Student: The target is a cyclic nucleotide-binding domain-containing protein from Burkholderiales.

Target sequence: MNVQQLAQAIGALEAQDALPCKLTADEWKAIAPYLSVRFLRAGEPLMHEGDSDRELFILADGELEVRAQGHVLATIKPGSVVGEGTFFSGQPRSATVVPSQAGVAWGLKWDRFNALANKQPRLAVDLIKGLAAVLAIRMREAVLVGHFS

Starting binder: MSEEESEEAKEKIRKNRRKMRALIRKLQKVLEKAEKAEDEDDPEFSIESLQEIIELFQAMIKLREEAKELMKQQ

Structure prediction before any mutation:
Amino acid sequence: MNVQQLAQAIGALEAQDALPCKLTADEWKAIAPYLSVRFLRAGEPLMHEGDSDRELFILADGELEVRAQGHVLATIKPGSVVGEGTFFSGQPRSATVVPSQAGVAWGLKWDRFNALANKQPRLAVDLIKGLAAVLAIRMREAVLVGHFS
Amino acid sequence: MSEEESEEAKEKIRKNRRKMRALIRKLQKVLEKAEKAEDEDDPEFSIESLQEIIELFQAMIKLREEAKELMKQQ
Repeated sequence: MNVQQLAQAIGALEAQDALPCKLTADEWKAIAPYLSVRFLRAGEPLMHEGDSDRELFILADGELEVRAQGHVLATIKPGSVVGEGTFFSGQPRSATVVPSQAGVAWGLKWDRFNALANKQPRLAVDLIKGLAAVLAIRMREAVLVGHFS
Repeated sequence: MSEEESEEAKEKIRKNRRKMRALIRKLQKVLEKAEKAEDEDDPEFSIESLQEIIELFQAMIKLREEAKELMKQQ
């Protein structure tokens, strides 16, 4: 299990919705016990629309498709995050997420994030600052740019 | 949809956008406060900052869902 691969994917990805966490290698090592690795296989969903599990995923390697209502809505590249809506809100998953190729994702469950926040609140703040940047980008695209009309 | 209903829907979307902009600005301000607290090494302030950031995320997600519903009415 190599969290450095995740850190490298984040640092190398300059896409609009990359997770911009500027954590040191030691800080990633401290966060790693709160994460769980998920090995991805093409065609086997990472999450299903309607699920209620509060877990977000950061893609370290591979590629994911976001699907809803019979359509592919987005493609997720390494360094990007999925599942943040259910993670923060607790509402059912709004889409199914499926790997298009083999890969690796790192999952963070809501309860594990709360445990991190209790034990190492500064690291939890650093992580959530990166998530805030991703969320702000996605909210601007969805709401402020007007692509909904 | 009547012309009156269409204008009402557009106003609701504009209000939703104003609220989203306000939340994004508030988030930026809260993140700046959290950065300063890290420099002063205050764990209690860090916990308060986390809670505030999480509440802002929840509010922003709610506004996004409301925007999606308003757009379906267009």

Structures and outcomes here all come from structure prediction, with no binding measured. Is binding gained or reduced with R17→K/L31→Y/M60→G/K68→M in the binder?

Tutor: Reduced, by prediction. In the binder's first helix, R17 hydrogen-bonds to the backbone of target V143 and L31 touches target K129. In its second, M60 and K68 meet target M139 and F148. Glycine may weaken that helix, but the variant has no reliable pose to check.

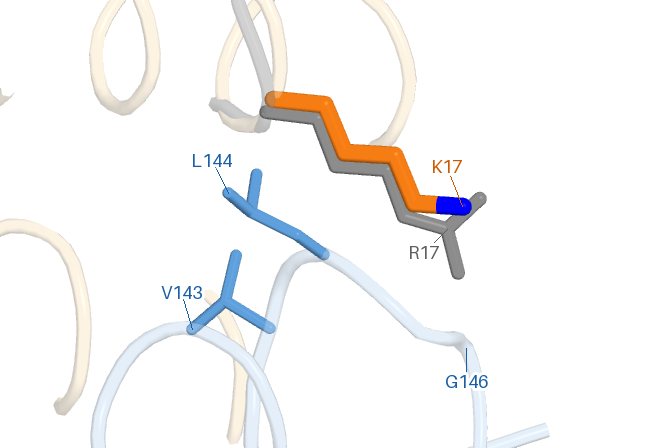
R17→K overlaid on the earlier pose near target V143 and L144, with the old side chain gray, the new orange and the target blue. Only one of the repeated predictions is pictured each time, with dashes for its possible hydrogen bonds; the text counts only contacts that most of the models share.

Student: Would E35→F/F57→L/M71→S help or hurt?

Tutor: Neither, really, in the model. F35 leans on target K129, which E35 only grazes. L57, in the second helix, keeps most of phenylalanine's hydrophobic patch, losing target L131, while S71 lets go of F148. Gains and losses may cancel.

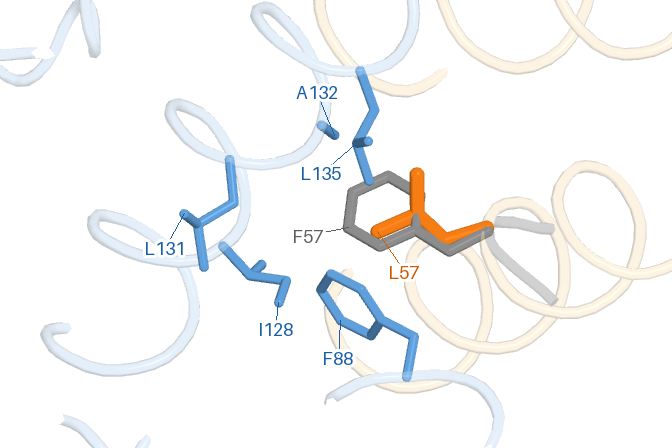
F57→L beside target F88, I128, L131, A132 and L135.

Student: What is the expected outcome of R21→Q/R64→S?

Tutor: Likely impaired, with no dependable pose. R21 only brushes target L144, but R64, in the second helix, forms a salt bridge with target E84 and lies against M139 and A142. Serine is probably too short to substitute.

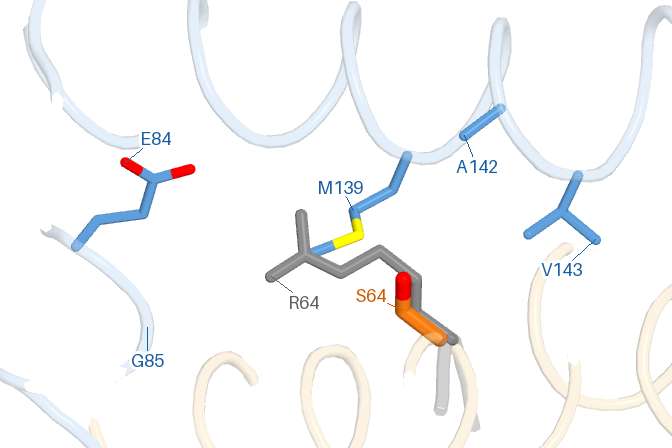
R64→S near target E84, M139 and A142.

Student: Is I61→F/M71→E favourable or unfavourable?

Tutor: Neither; the prediction looks neutral. Both isoleucine and phenylalanine at 61 touch target G85 and F88, but the ring trades S89 for E84, L135 and M139. E71 moves from target F148 to H147. Binder R17 and R64 lose their hydrogen bond and salt bridge, perhaps offsetting the broader packing.

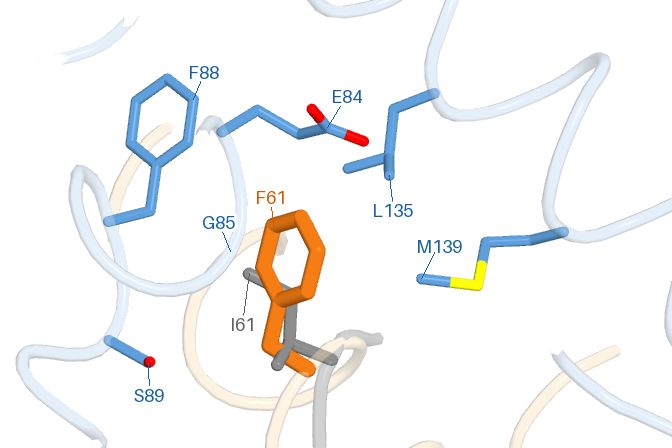
I61→F among target E84, G85, F88, L135 and M139.

Student: Do we gain or lose with L31→F/I47→W?

Tutor: Predicted binding is about unchanged. F31 adds target L19 and A132 to its K129 contact, and W47 shifts from target P121 to A117. Binder I54 and F57 lose target I128, so the bulk seems merely to redistribute contacts.

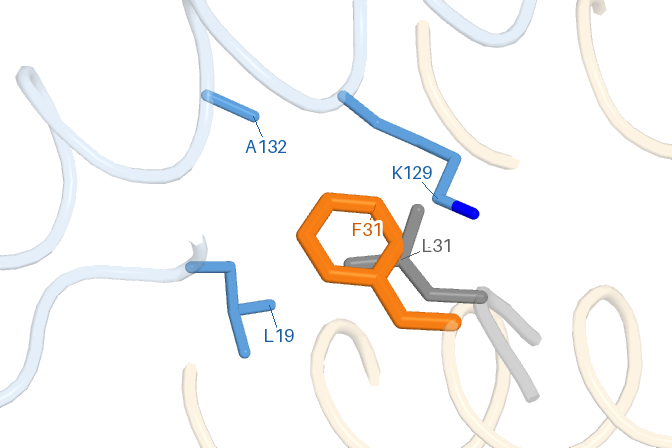
L31→F beside target L19, K129 and A132.

Student: Would S46→G/F57→M/M60→Q help or hurt?

Tutor: Neither, the model suggests. G46 gives up target P121, and Q60 swaps M139 for L135. Flexible, nonpolar M57 keeps all of phenylalanine's partners, so that patch apparently needs no aromatic ring.

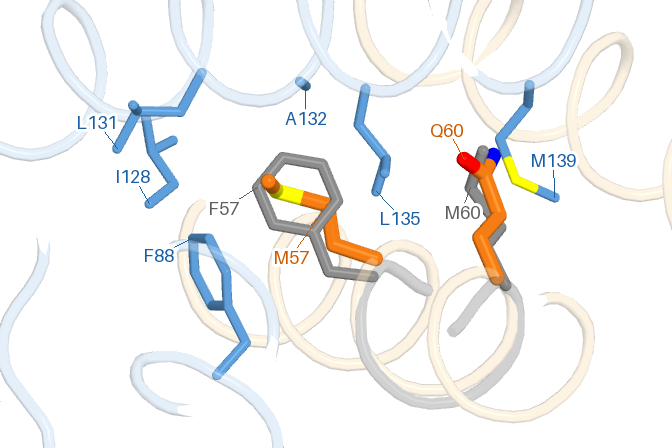
F57→M and M60→Q near target F88, I128, L135 and M139.

Student: How should L27→V/E35→N/E38→Q/I61→K compare with the best design so far?

Tutor: Likely much impaired, with no trustworthy pose. Valine shortens the side chain facing target A132, and N35 and Q38 remove negative charges near K129, including the salt bridge from loop residue E38. Lysine brings charge to the nonpolar contact with target F88. Any could contribute.

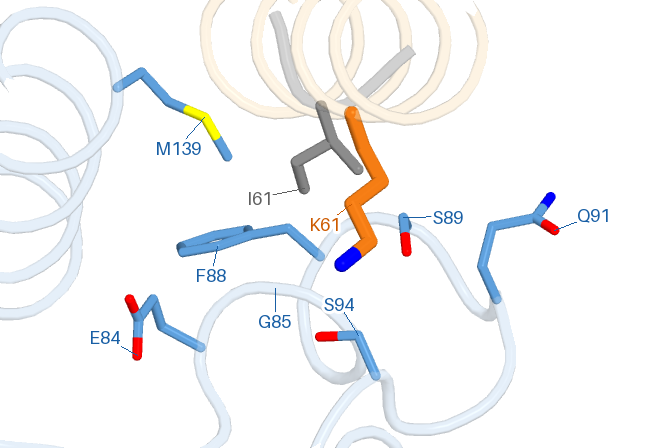
I61→K near target E84, G85, F88 and S89.

Student: Is R17→H/E38→R/L50→F/R64→N favourable?

Tutor: Unfavourable, as predicted, and the pose is uncertain. L50, in the second helix, nestles among target A117, A124, V125 and I128, where a ring may not fit. R38 brings positive charge toward target R122 and K129, and both original arginines give way to shorter residues.

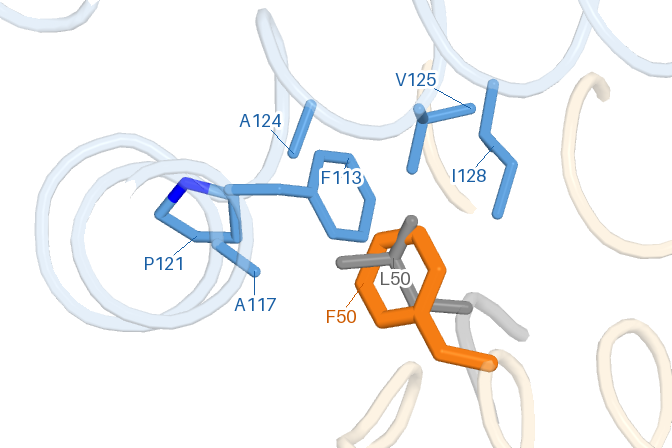
L50→F among target A117, A124, V125 and I128.

Student: Is binding gained or reduced with R17→I/A37→F/E38→W?

Tutor: Reduced, in the prediction. Isoleucine cannot make R17's side-chain hydrogen bond, nor tryptophan E38's salt bridge, and A37 in the loop has no steady contact to improve on. Without a credible pose, these remain possible explanations.

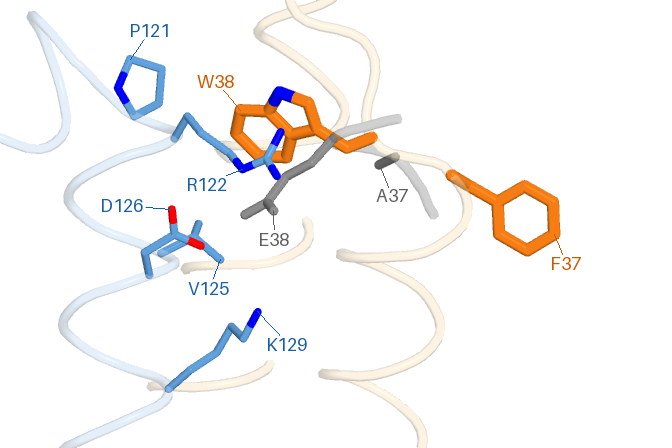
E38→W and A37→F near target R122, D126 and K129.

Student: Would E35→D/S46→D help or hurt?

Tutor: Help greatly, the model says, and this becomes the best design so far. D35, late in the first helix, turns a glancing contact with target K129 into a salt bridge. D46, early in the second, keeps P121, adds V125 and forms a salt bridge with target R122. Matching these positive charges plausibly anchors both helices, though neither replacement is tested alone.

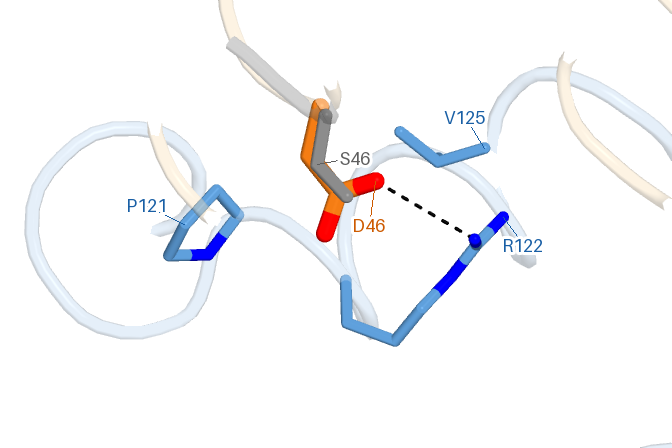
S46→D beside target P121, R122 and V125.

Student: What is expected of D46→M/L50→Y/I54→W?

Tutor: Likely much impaired, with no convincing pose. Methionine removes the salt bridge to target R122. Large rings may also crowd the surface around target V125, I128 and W110, where binder L50 and I54 sit.

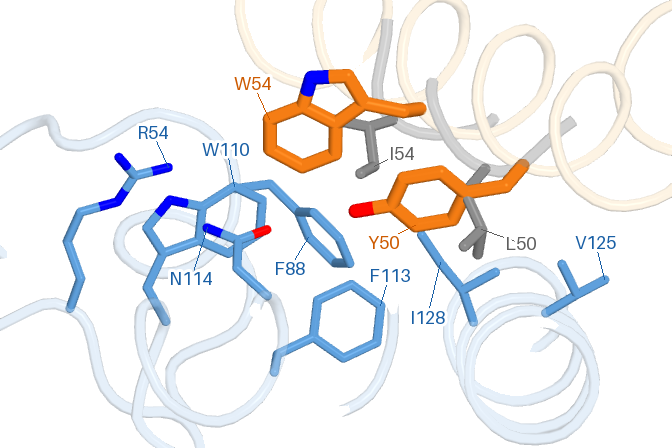
L50→Y and I54→W near target F88, W110, V125 and I128.

Student: Is L27→F/Q28→S/I54→V/R64→Q favourable or unfavourable?

Tutor: Strongly unfavourable, by prediction. F27 still touches target A132, and position 28 stays peripheral. V54 keeps W110 but drops F88 and I128. Q64 loses all of arginine's partners, target E84, M139, A142 and F148, and binder R17 and K68 lose contacts too, suggesting that this end loosens.

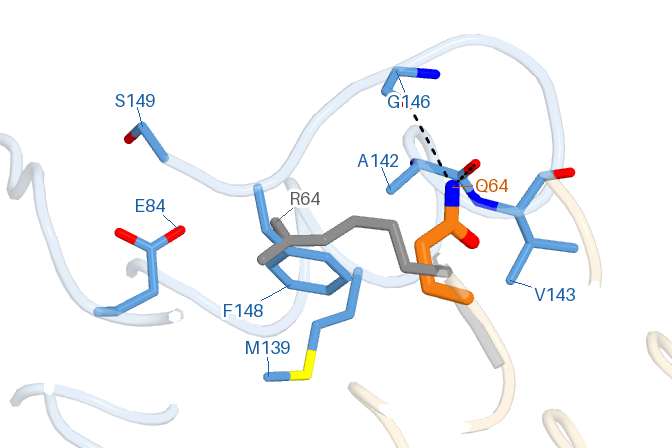
R64→Q near target E84, M139, A142 and F148.

Student: Do we gain or lose with L31→M/I53→M/A67→V?

Tutor: We gain in the model, and all three are carried forward. M31 keeps target K129 and A132. In the second helix, M53 reaches K129 as well as I128, and V67 adds target V143 to alanine's F148 contact. Modest nonpolar extensions seem to fill spare room.

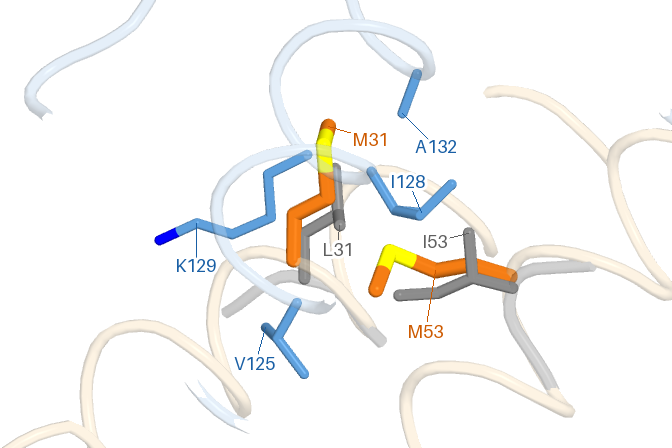
L31→M and I53→M near target I128, K129 and A132.

Student: Would I24→L/D39→P/F57→L/I61→F help or hurt?

Tutor: Help, according to the prediction, making this the best design so far. L24, in the first helix, adds target A136 to R140, while loop position 39 still has no steady contact. L57 gives up I128 and L131, but F61 spreads beyond G85 and F88 to E84, L135 and M139. Binder R64 gains a hydrogen bond to the backbone of target S149. L57 and F61 each appeared in neutral rounds, so the benefit may depend on their combination or on the other replacements.

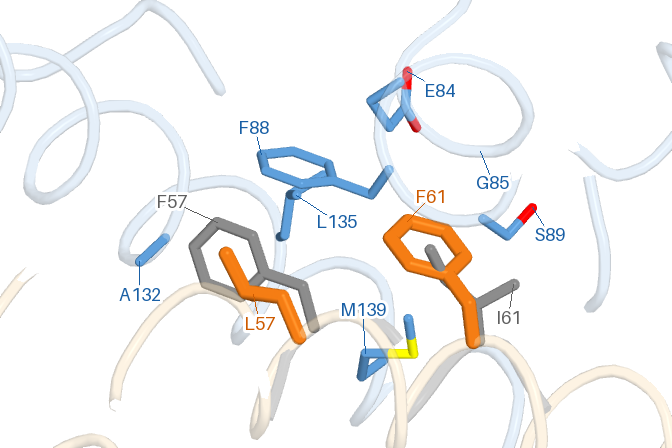
I61→F and F57→L near target G85, F88, L135 and M139.

Student: What is the expected outcome of R17→K/I54→A/Q58→K/R64→K?

Tutor: Likely comparable, so the best design so far stands. K17 and K64 lose arginine's hydrogen bonds but keep its packing around target V143. A54 barely reaches W110, and K58 trades F88, including a backbone hydrogen bond, for S89. Long side chains at 17 and 64 may matter more than those bonds.

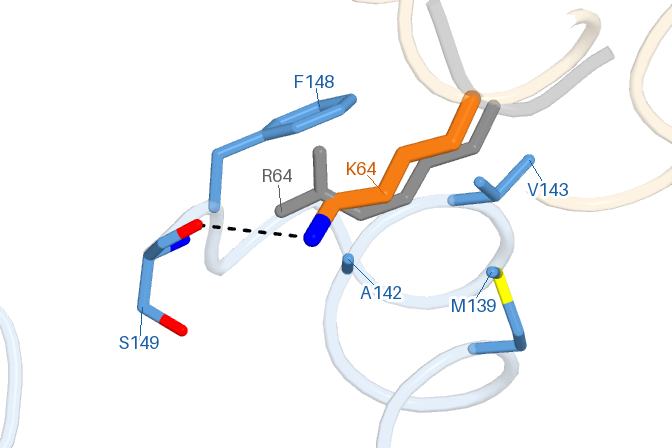
R64→K beside target M139, A142, V143 and F148.

Student: Is R17→K/V67→N favourable?

Tutor: Unfavourable, in the model. K17 moves from target V143 and L144 to F148, while polar N67 loses both V143 and F148. Since K17 was tolerated in the previous round, the lost valine is the likelier cause.

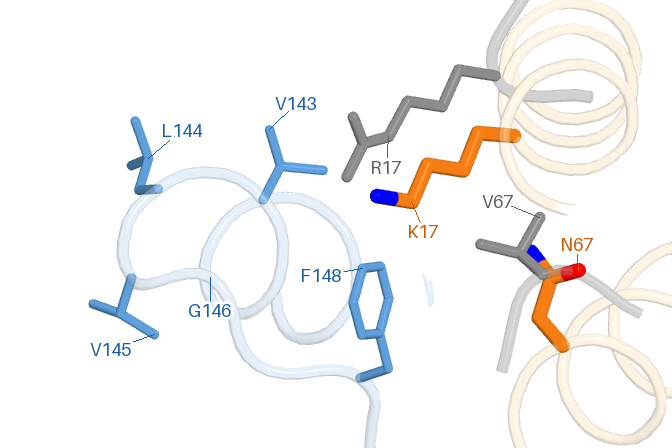
R17→K and V67→N near target V143, L144 and F148.

Student: Is binding gained or reduced with M20→L/Q58→W/F61→Y?

Tutor: Predicted binding is reduced. L20, in the first helix, keeps target M139 and V143 but loses L144. Y61 hydrogen-bonds to target E84, yet both it and W58 leave F88 and touch S89. The new bond apparently cannot repay the lost packing.

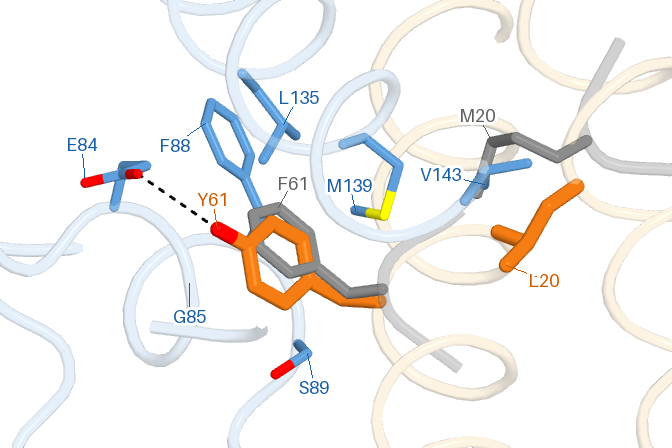
F61→Y and M20→L near target E84, F88, M139 and V143.

Student: Would L24→F/M60→D/R64→Y help or hurt?

Tutor: Hurt badly, by prediction. F24 keeps target A136 but loses R140, and D60 sets a charge against nonpolar M139. Y64 retains M139 and A142 but loses V143, F148 and the bond to S149, suggesting that a rigid ring cannot follow arginine's path.

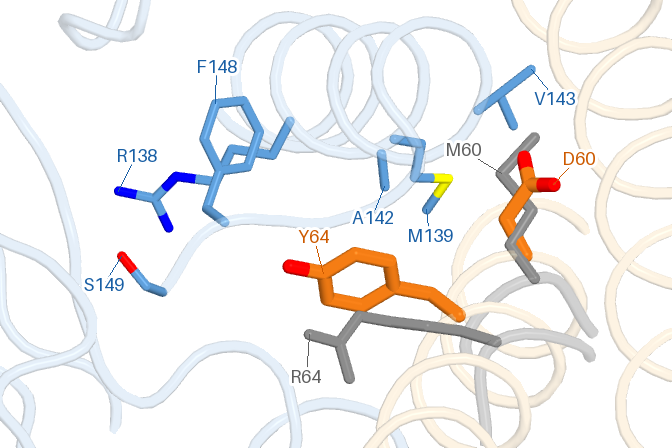
R64→Y and M60→D near target M139, A142, V143 and F148.

Student: Which design is best overall?

Tutor: The one carrying I24→L/L31→M/E35→D/D39→P/S46→D/I53→M/F57→L/I61→F/A67→V. It is predicted to bind far better than the start, with a confidently modelled interface.

Final binder: MSEEESEEAKEKIRKNRRKMRALLRKLQKVMEKADKAEPEDDPEFDIESLQEMIELLQAMFKLREEVKELMKQQ

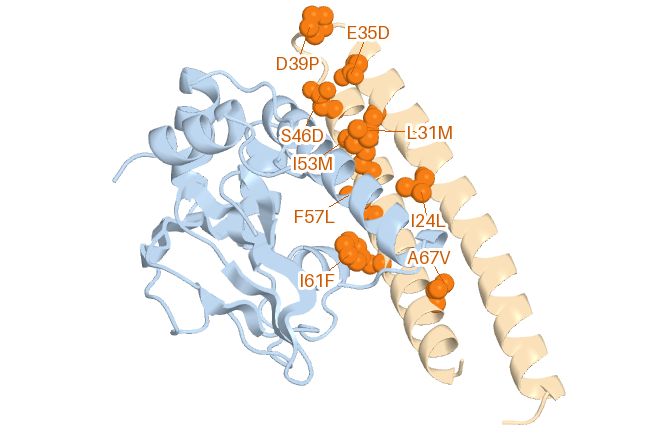
The final complex, with the target pale blue, the binder pale orange and side chains that differ from the start as orange spheres.

Student: What does this target want from a binder?

Tutor: The predictions favour two helices with a nonpolar centre and acids at one end: binder D35 and D46, facing target K129 and R122. In the centre, they favour medium-sized hydrophobic residues at binder 24, 27, 31, 50, 53 and 57, along the target helix running through I128 and A132, and phenylalanine at 61 against target F88. At the other end, they favour binder M20, M60 and V67, with long arginine or lysine at 17 and 64, around target M139, V143 and F148.

They argue against rings at binder 50, short or aromatic residues at 64, charge at 60 or 61, a polar residue at 67, and losing the acids near target R122 and K129. All of this is inferred from replacements made in groups.